# Fitting a minibinder to a bacterial HNH endonuclease

A methionine sat at the heart of the site on this target, a bacterial HNH endonuclease or possibly one domain of it. It projected from a helix that also carried isoleucines, tyrosines and basic residues, beside a short strand. The binder was a helical protein of 63 residues.

Target sequence: MIEHRGDIHHIFPRQYLKENGFSQSQYNQVANYVYVQQEINIKVGKRSPADYIGQIREQCQSGKLAFGGIDTLSDFEANLEANCIPGNIYEMTLKDYDEFLGVRRILMARKIKRYYQNL

Starting binder: MSKEAEKEIARLVKDGDKDEEKIVDKIIEIIKNLSPKEKEKFKKKLEKPFSPEQRKAFFSYIN

Backbone model:
């Protein structure tokens, strides 16, 4: 089977949520998916977003290439916005998951709304 | 058929401000009930609001 057309990632990693009692229907939601073509140069594993995205953010601030060619905080923040990811994702842990899902759905809806307003 | 789905999606984004976090799920449900040909028409109309990466993630969910 040909799999590589880009990578679908869980923003809150599947293993992180699964080990904390979440079911497949809870972690497999459109609001928890992001399609990433850039290389992620750190281990994600079962780390919270505060952990692994926080590391990416720190490395972008230092000019290190933890996430594709992104080497500034400004470009990191622009990437979050482009993907409808809440700007405070690097502070989120397990307790924030339900809020994260709601906020991301709102961001996605607002992007769709802008499209329909410009027709 | 696709005209009616477009009108309902437009109504959802206009009238659904208080249920804003539910709009995406409602749009996905409308699209899931379309024929494969109609789904492709809607995928093309949604290309502009999303980055290429977001489009692939969003559209993979509705299959």
């Amino acid at each position: 089977m040909i799999e590589h057309r880009g990578d679908i990632h869980h923003i809150f990693p599947r293993q992180y949520l699964k080990e904390n009692g979440f079911s497949q229907s809870q972690y497999n939601q459109v609001a928890n998916y992001v399609y990433v073509q850039q290389e992620i140069n750190i281990k994600v594993g079962k780390r919270s977003p505060a952990d692994y995205i926080g590391q990416i953010r720190e490395q972008c601030q230092s000019g290190k290439l933890a996430f594709g060619g992104i080497d500034t905080l400004s470009d990191f923040e622009a990437n979050l916005e482009a993907n409808c990811i809440p700007g405070n994702i690097y502070e989120m842990t397990l307790k924030d998951y339900d809020e994260f899902l709601g906020v991301r759905r709102i961001l996605m809806a607002r992007k769709i709304k802008r499209y329909y307003q410009n027709l | 058929m696709s005209k009616e789905a477009e009108k309902e999606i437009a109504r959802l984004v206009k009238d659904g401000d208080k249920d804003e976090e539910k709009i995406v799920d409602k749009i996905i449900e409308i699209i899931k009930n379309l024929s494969p040909k109609e789904k492709e028409k809607f995928k093309k109309k949604l290309e502009k609001p999303f980055s290429p990466e977001q489009r692939k993630a969003f559209f993979s969910y509705i299959n």

Every structure, and every verdict on binding, came from computation rather than measurement. Each round tested replacements in the template, meaning the best design up to that point.

## The target helix and its neighboring strand

Round 1 combined Glu20His, Phe50Gln and Glu53Ile. The binder's Glu20 had rested on target Ile106 and formed a salt bridge with Arg110, while Phe50 had touched target Lys111 and Ile112, and Glu53 target Tyr35. In simulations of the complex, the variant was predicted to bind less favorably than the template. No reliable pose emerged. Losing a charge pair and an aromatic contact could have explained this, but the replacements could not be separated.

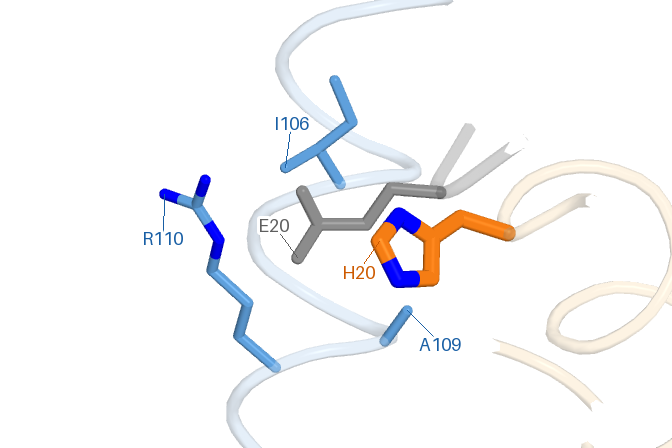
Glu20His near target Ile106, Ala109 and Arg110, with the old side chain gray, the new one orange and target residues blue. Only one of the repeated predictions is pictured each time, with dashes for its possible hydrogen bonds; only those that persist from model to model count as bonds in the text.

Round 2 paired Ile23Val with Tyr61Val. Ile23 had lain against target Ala109, and Tyr61 against target Gln29, Val30 and Tyr33. The variant was predicted to outperform the template by a wide margin, and took its place. Val23 kept the Ala109 contact, Val61 only grazed Val30 and Tyr33, and binder Phe58 reached target Arg104. Removing a bulky ring may have let the binder's last helix settle, though neither replacement was tested alone.

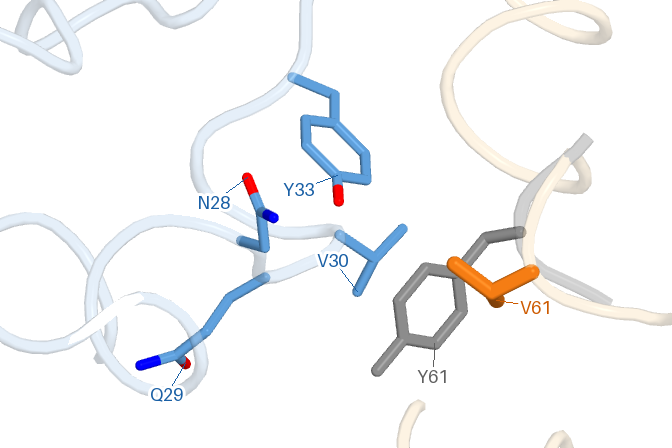
Tyr61Val beside target Gln29, Val30 and Tyr33.

Round 3 brought Lys14Gln, Glu21Ser and the reversion Val23Ile. Lys14 had brushed target Lys113 and Gln117, Glu21 had met target Gly102 and Ile106, and Val23 had touched Ala109. Introducing these was expected to improve binding, so all were carried forward. Their contacts hardly changed, although binder Phe58 picked up target Val30. Removing a positive charge near Lys113 or shortening the side chain facing Gly102 might have helped.

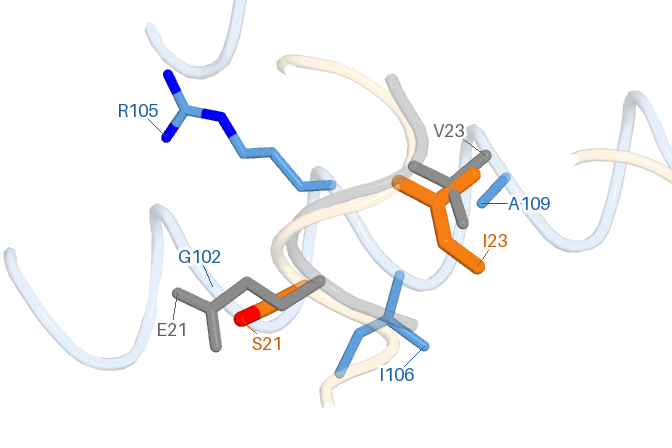
Glu21Ser and Val23Ile with target Gly102, Arg105, Ile106 and Ala109.

Round 4 tried Glu20Leu with Ser60Ala. Glu20 still held target Ile106 and Arg110, whereas Ser60 just reached target Ile8. The pair was predicted to be highly detrimental and was dropped. The complex could not be modelled with confidence. As in round 1, the glutamate facing Arg110 was gone, which suggested that the salt bridge mattered without proving it.

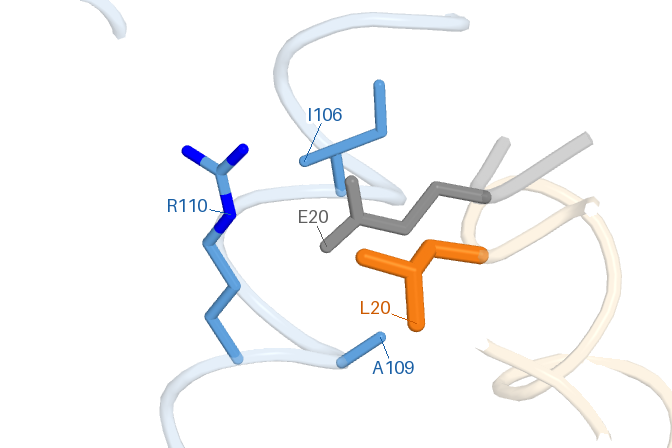
Glu20Leu facing target Ile106, Ala109 and Arg110.

Round 5 made the single replacement Ser21Val, where the serine had sat against target Gly102 and Ile106. This was likely a major setback, according to the prediction, and the serine stayed. Valine kept both neighbors and added target Arg105, while binder Phe58 lost target Arg104. The binder may have shifted, but the contacts did not explain so large a drop.

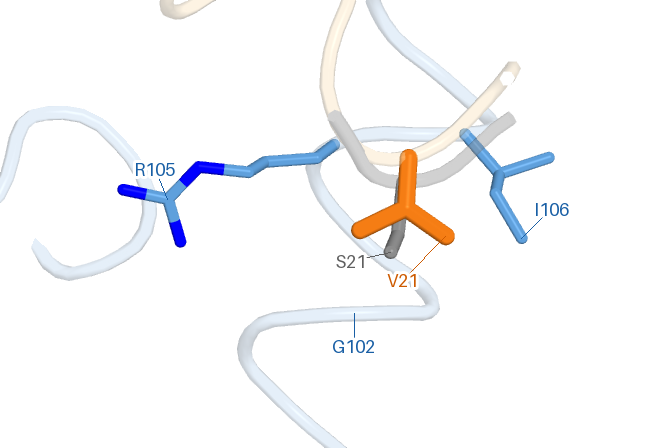
Ser21Val among target Gly102, Arg105 and Ile106.

## The binder's loop and fourth helix

Round 6 combined Pro49Leu, Ala57Leu and Phe58Met. Pro49 had touched target Ile112 and Tyr115, Ala57 the target strand from Tyr33 to Tyr35, and Phe58 target Val30, Arg104 and Met108. The variant was computed to bind far less favorably than the template. Its placement was uncertain. A leucine could have crowded the strand where alanine had fitted, although any of these replacements might have contributed.

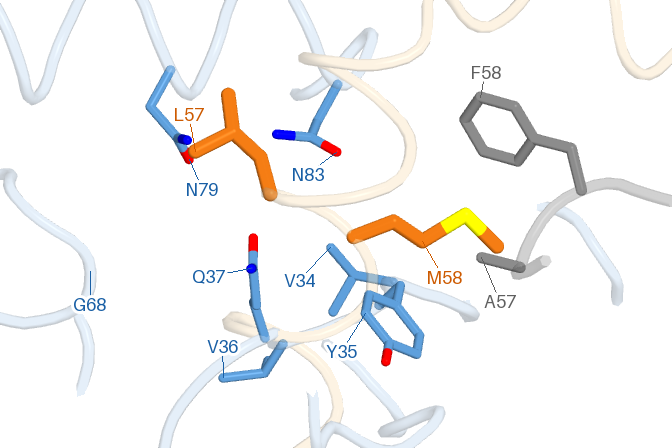
Phe58Met and Ala57Leu, with the variant laid onto the earlier design's pose, near target Val34, Tyr35, Gln37 and Asn83.

Round 7 isolated Pro49Leu, replacing the loop proline that lay on target Ile112 and Tyr115. By computation, it fell far short of the template. Leucine retained Tyr115 and made a backbone hydrogen bond to target Lys111, but lost Ile112, and binder Ser21 came away from target Gly102 and Ile106. Proline's ring restricts the backbone, so it probably held this loop in a shape that suited the target helix.

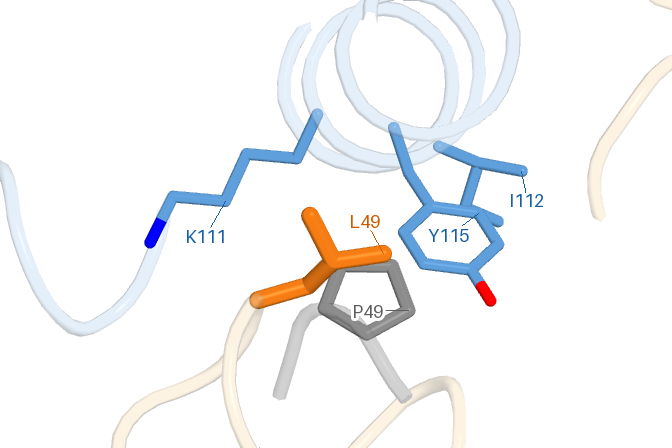
Pro49Leu alongside target Lys111, Ile112 and Tyr115.

Round 8 tested Phe58Tyr, adding a hydroxyl to the ring that contacted target Val30, Arg104 and Met108. Binding was expected to weaken sharply, and phenylalanine was retained. Tyrosine kept those contacts and even formed hydrogen bonds to Arg104 and the backbone of target Asn83, while binder Pro49 slipped off target Ile112. The new bonds perhaps failed to repay the cost of taking a hydroxyl out of water and making room for it.

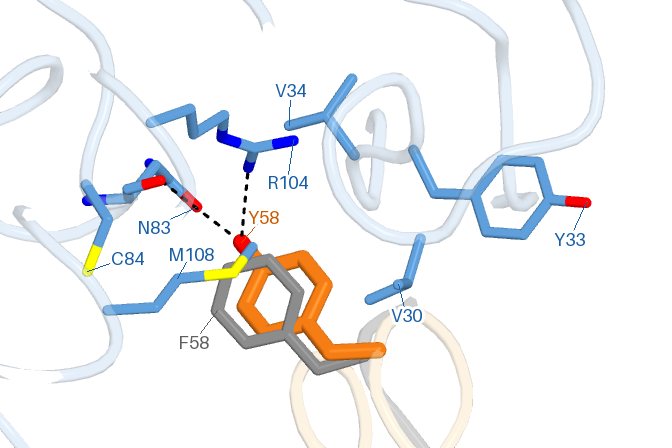
Phe58Tyr surrounded by target Val30, Asn83, Arg104 and Met108.

Round 9 introduced Gln54Leu. The glutamine had leaned on target Asn83 and hydrogen-bonded to the backbone of target Ala82. This replacement was predicted to be beneficial, and the variant became the template. Leucine gave up the hydrogen bond but nestled against target Asn83, Cys84 and Lys111. Nonpolar contact here, which a lysine's long carbon chain can help supply, seemed to be worth more than the lost bond.

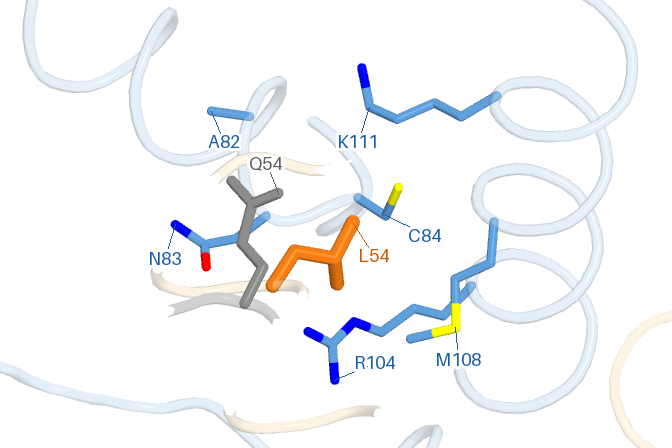
Gln54Leu with target Ala82, Asn83, Cys84 and Lys111.

## Along the target helix and across the strand

Round 10 repeated Ser21Val, now with Leu54 present and the serine still touching target Gly102 and Ile106. The prediction made it a wash, so the template stood. Valine contacted Gly102 and target Arg105 but not Ile106. Because the same replacement had fared far worse in round 5, its cost apparently depended on the rest of the interface, and it offered no predicted gain in either setting.

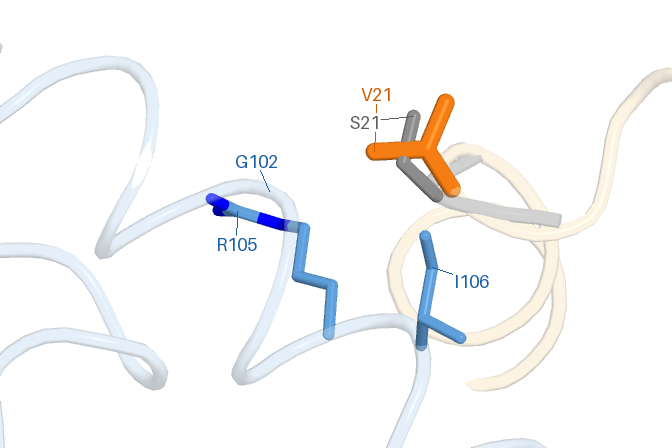
Ser21Val next to target Gly102, Arg105 and Ile106.

Round 11 joined Val13Glu to Ala57Phe. Val13 had touched target Ile112, Lys113 and Tyr116, and Ala57 had faced target Tyr33 and Val34. In simulation, the variant was predicted to bind much less favorably than the template. It had no dependable docking arrangement. A charge beside Ile112 and a large ring pressed toward the strand were both plausible causes.

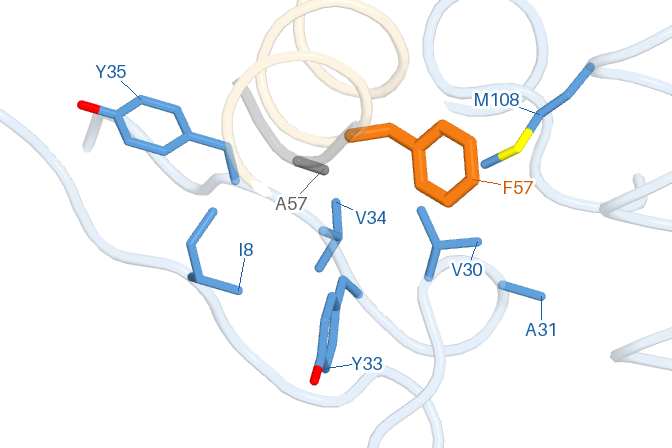
Ala57Phe, with the variant laid onto the earlier design's pose, near target Val30, Tyr33, Val34 and Tyr35.

Round 12 examined Phe50Leu, at the loop position covering target Lys111 and Ile112. The variant was computed to underperform the template badly and was set aside. Leucine reached Lys111 but no longer Ile112, and binder Ala57 lost target Val34. Being hydrophobic was apparently not enough, and the ring's breadth was probably needed to span both helix residues.

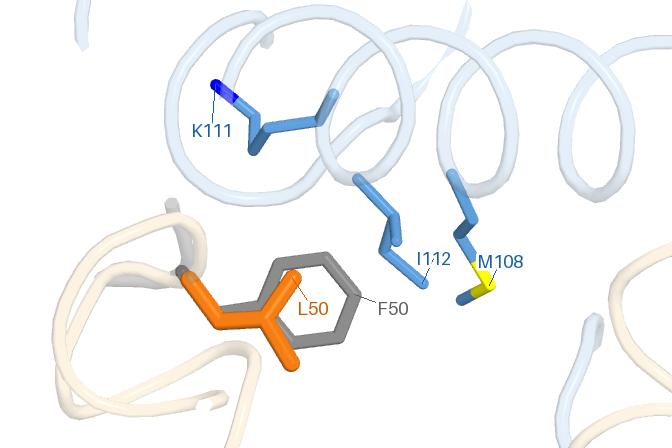
Phe50Leu opposite target Met108, Lys111 and Ile112.

Round 13 combined Ala10Leu, Ile27Arg and Ile28Phe. The original residues had contacted target Tyr116, Ile112 and Val30, respectively. With these introduced, binding was expected to weaken greatly, so none was kept. No trustworthy pose was found. Every side chain had grown, and one brought a charge to a nonpolar contact, so crowding or a disturbed binder core may have been responsible.

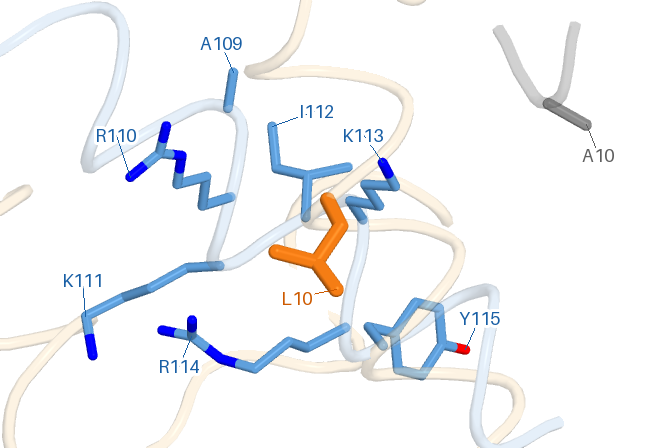
Ala10Leu, with the variant laid onto the earlier design's pose, near the target stretch from Ala109 to Tyr115.

Round 14 tried Leu54Ile, swapping isomers at the position touching target Asn83, Cys84 and Lys111. It was predicted to be strongly detrimental, and leucine remained. Isoleucine kept Asn83 and met target Met108, but lost Cys84 and Lys111. It branches closer to the backbone than leucine does, which likely spoiled the fit even though size and hydrophobicity were much the same.

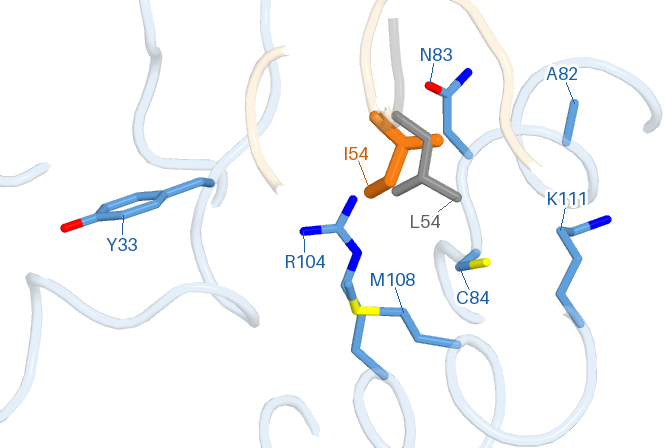
Leu54Ile amid target Asn83, Cys84, Met108 and Lys111.

Round 15 made Val13Ile, where valine had met target Ile112, Lys113 and Tyr116. The calculations marked this as a likely improvement, and it entered the template. Isoleucine contacted Ile112 and Tyr116, while binder Pro49 regained Ile112 and binder Phe58 gained target Met108. The extra carbon may have filled the nonpolar patch better, although binder Ile9 and Ala10 lost touch with Tyr116.

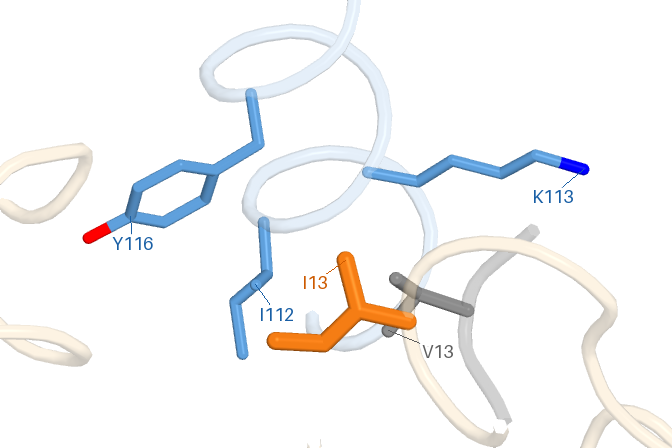
Val13Ile against target Ile112, Lys113 and Tyr116.

Round 16 tested Phe58Ser, removing the ring that lay on target Val30 and Met108. The modelled variant was expected to bind far less favorably than the template and was not adopted. Its pose could not be established. Serine presumably left a gap, and together with the tyrosine result this pointed to a site suited to a large, wholly nonpolar side chain.

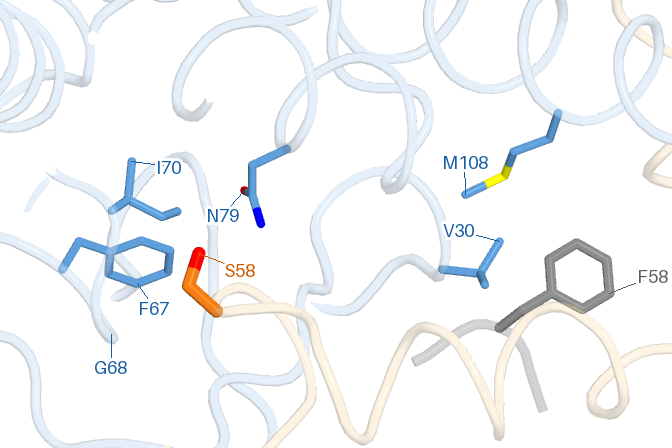
Phe58Ser, with the variant laid onto the earlier design's pose, near target Val30, Phe67, Asn79 and Met108.

## What the site asks of a binder

The best design came from round 15 and carried Val13Ile, Lys14Gln, Glu21Ser, Gln54Leu and Tyr61Val. It was predicted to bind far better than the starting design, through a confidently modelled interface.

Final binder: MSKEAEKEIARLIQDGDKDESKIVDKIIEIIKNLSPKEKEKFKKKLEKPFSPELRKAFFSVIN

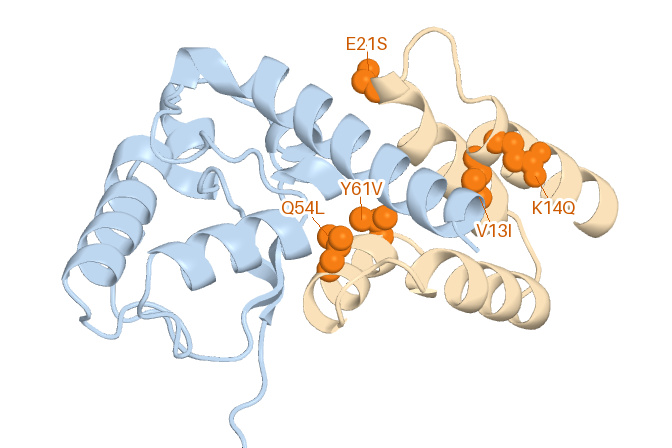
The whole final complex, with the target pale blue, the binder pale orange and side chains that differ from the start as orange spheres.

The predictions favored closely fitted nonpolar side chains at the center. Binder Phe58 covered target Val30 and Met108, and Leu54 sat against target Asn83 and Cys84. The binder's Pro49 and Phe50 covered target Lys111 and Ile112, while its Ile13 met target Ile112 and Tyr116. Single replacements supported each of these choices.

Less directly, the predictions favored an acid at binder position 20 to pair with target Arg110, alanine at 57 against the strand, serine at 21 near target Gly102, and a compact valine at 61. These residues were introduced or removed mostly alongside other replacements. Binder Asp25 also paired with target Arg105, though it was never varied.

The things to avoid, by these predictions, were a hydroxyl-bearing residue at position 58, isoleucine at 54, and leucine in place of the loop's proline or phenylalanine. Combinations that put bulk or charge into snug nonpolar contacts also fared poorly, and extra hydrogen bonds did not appear to make up for a poorer fit.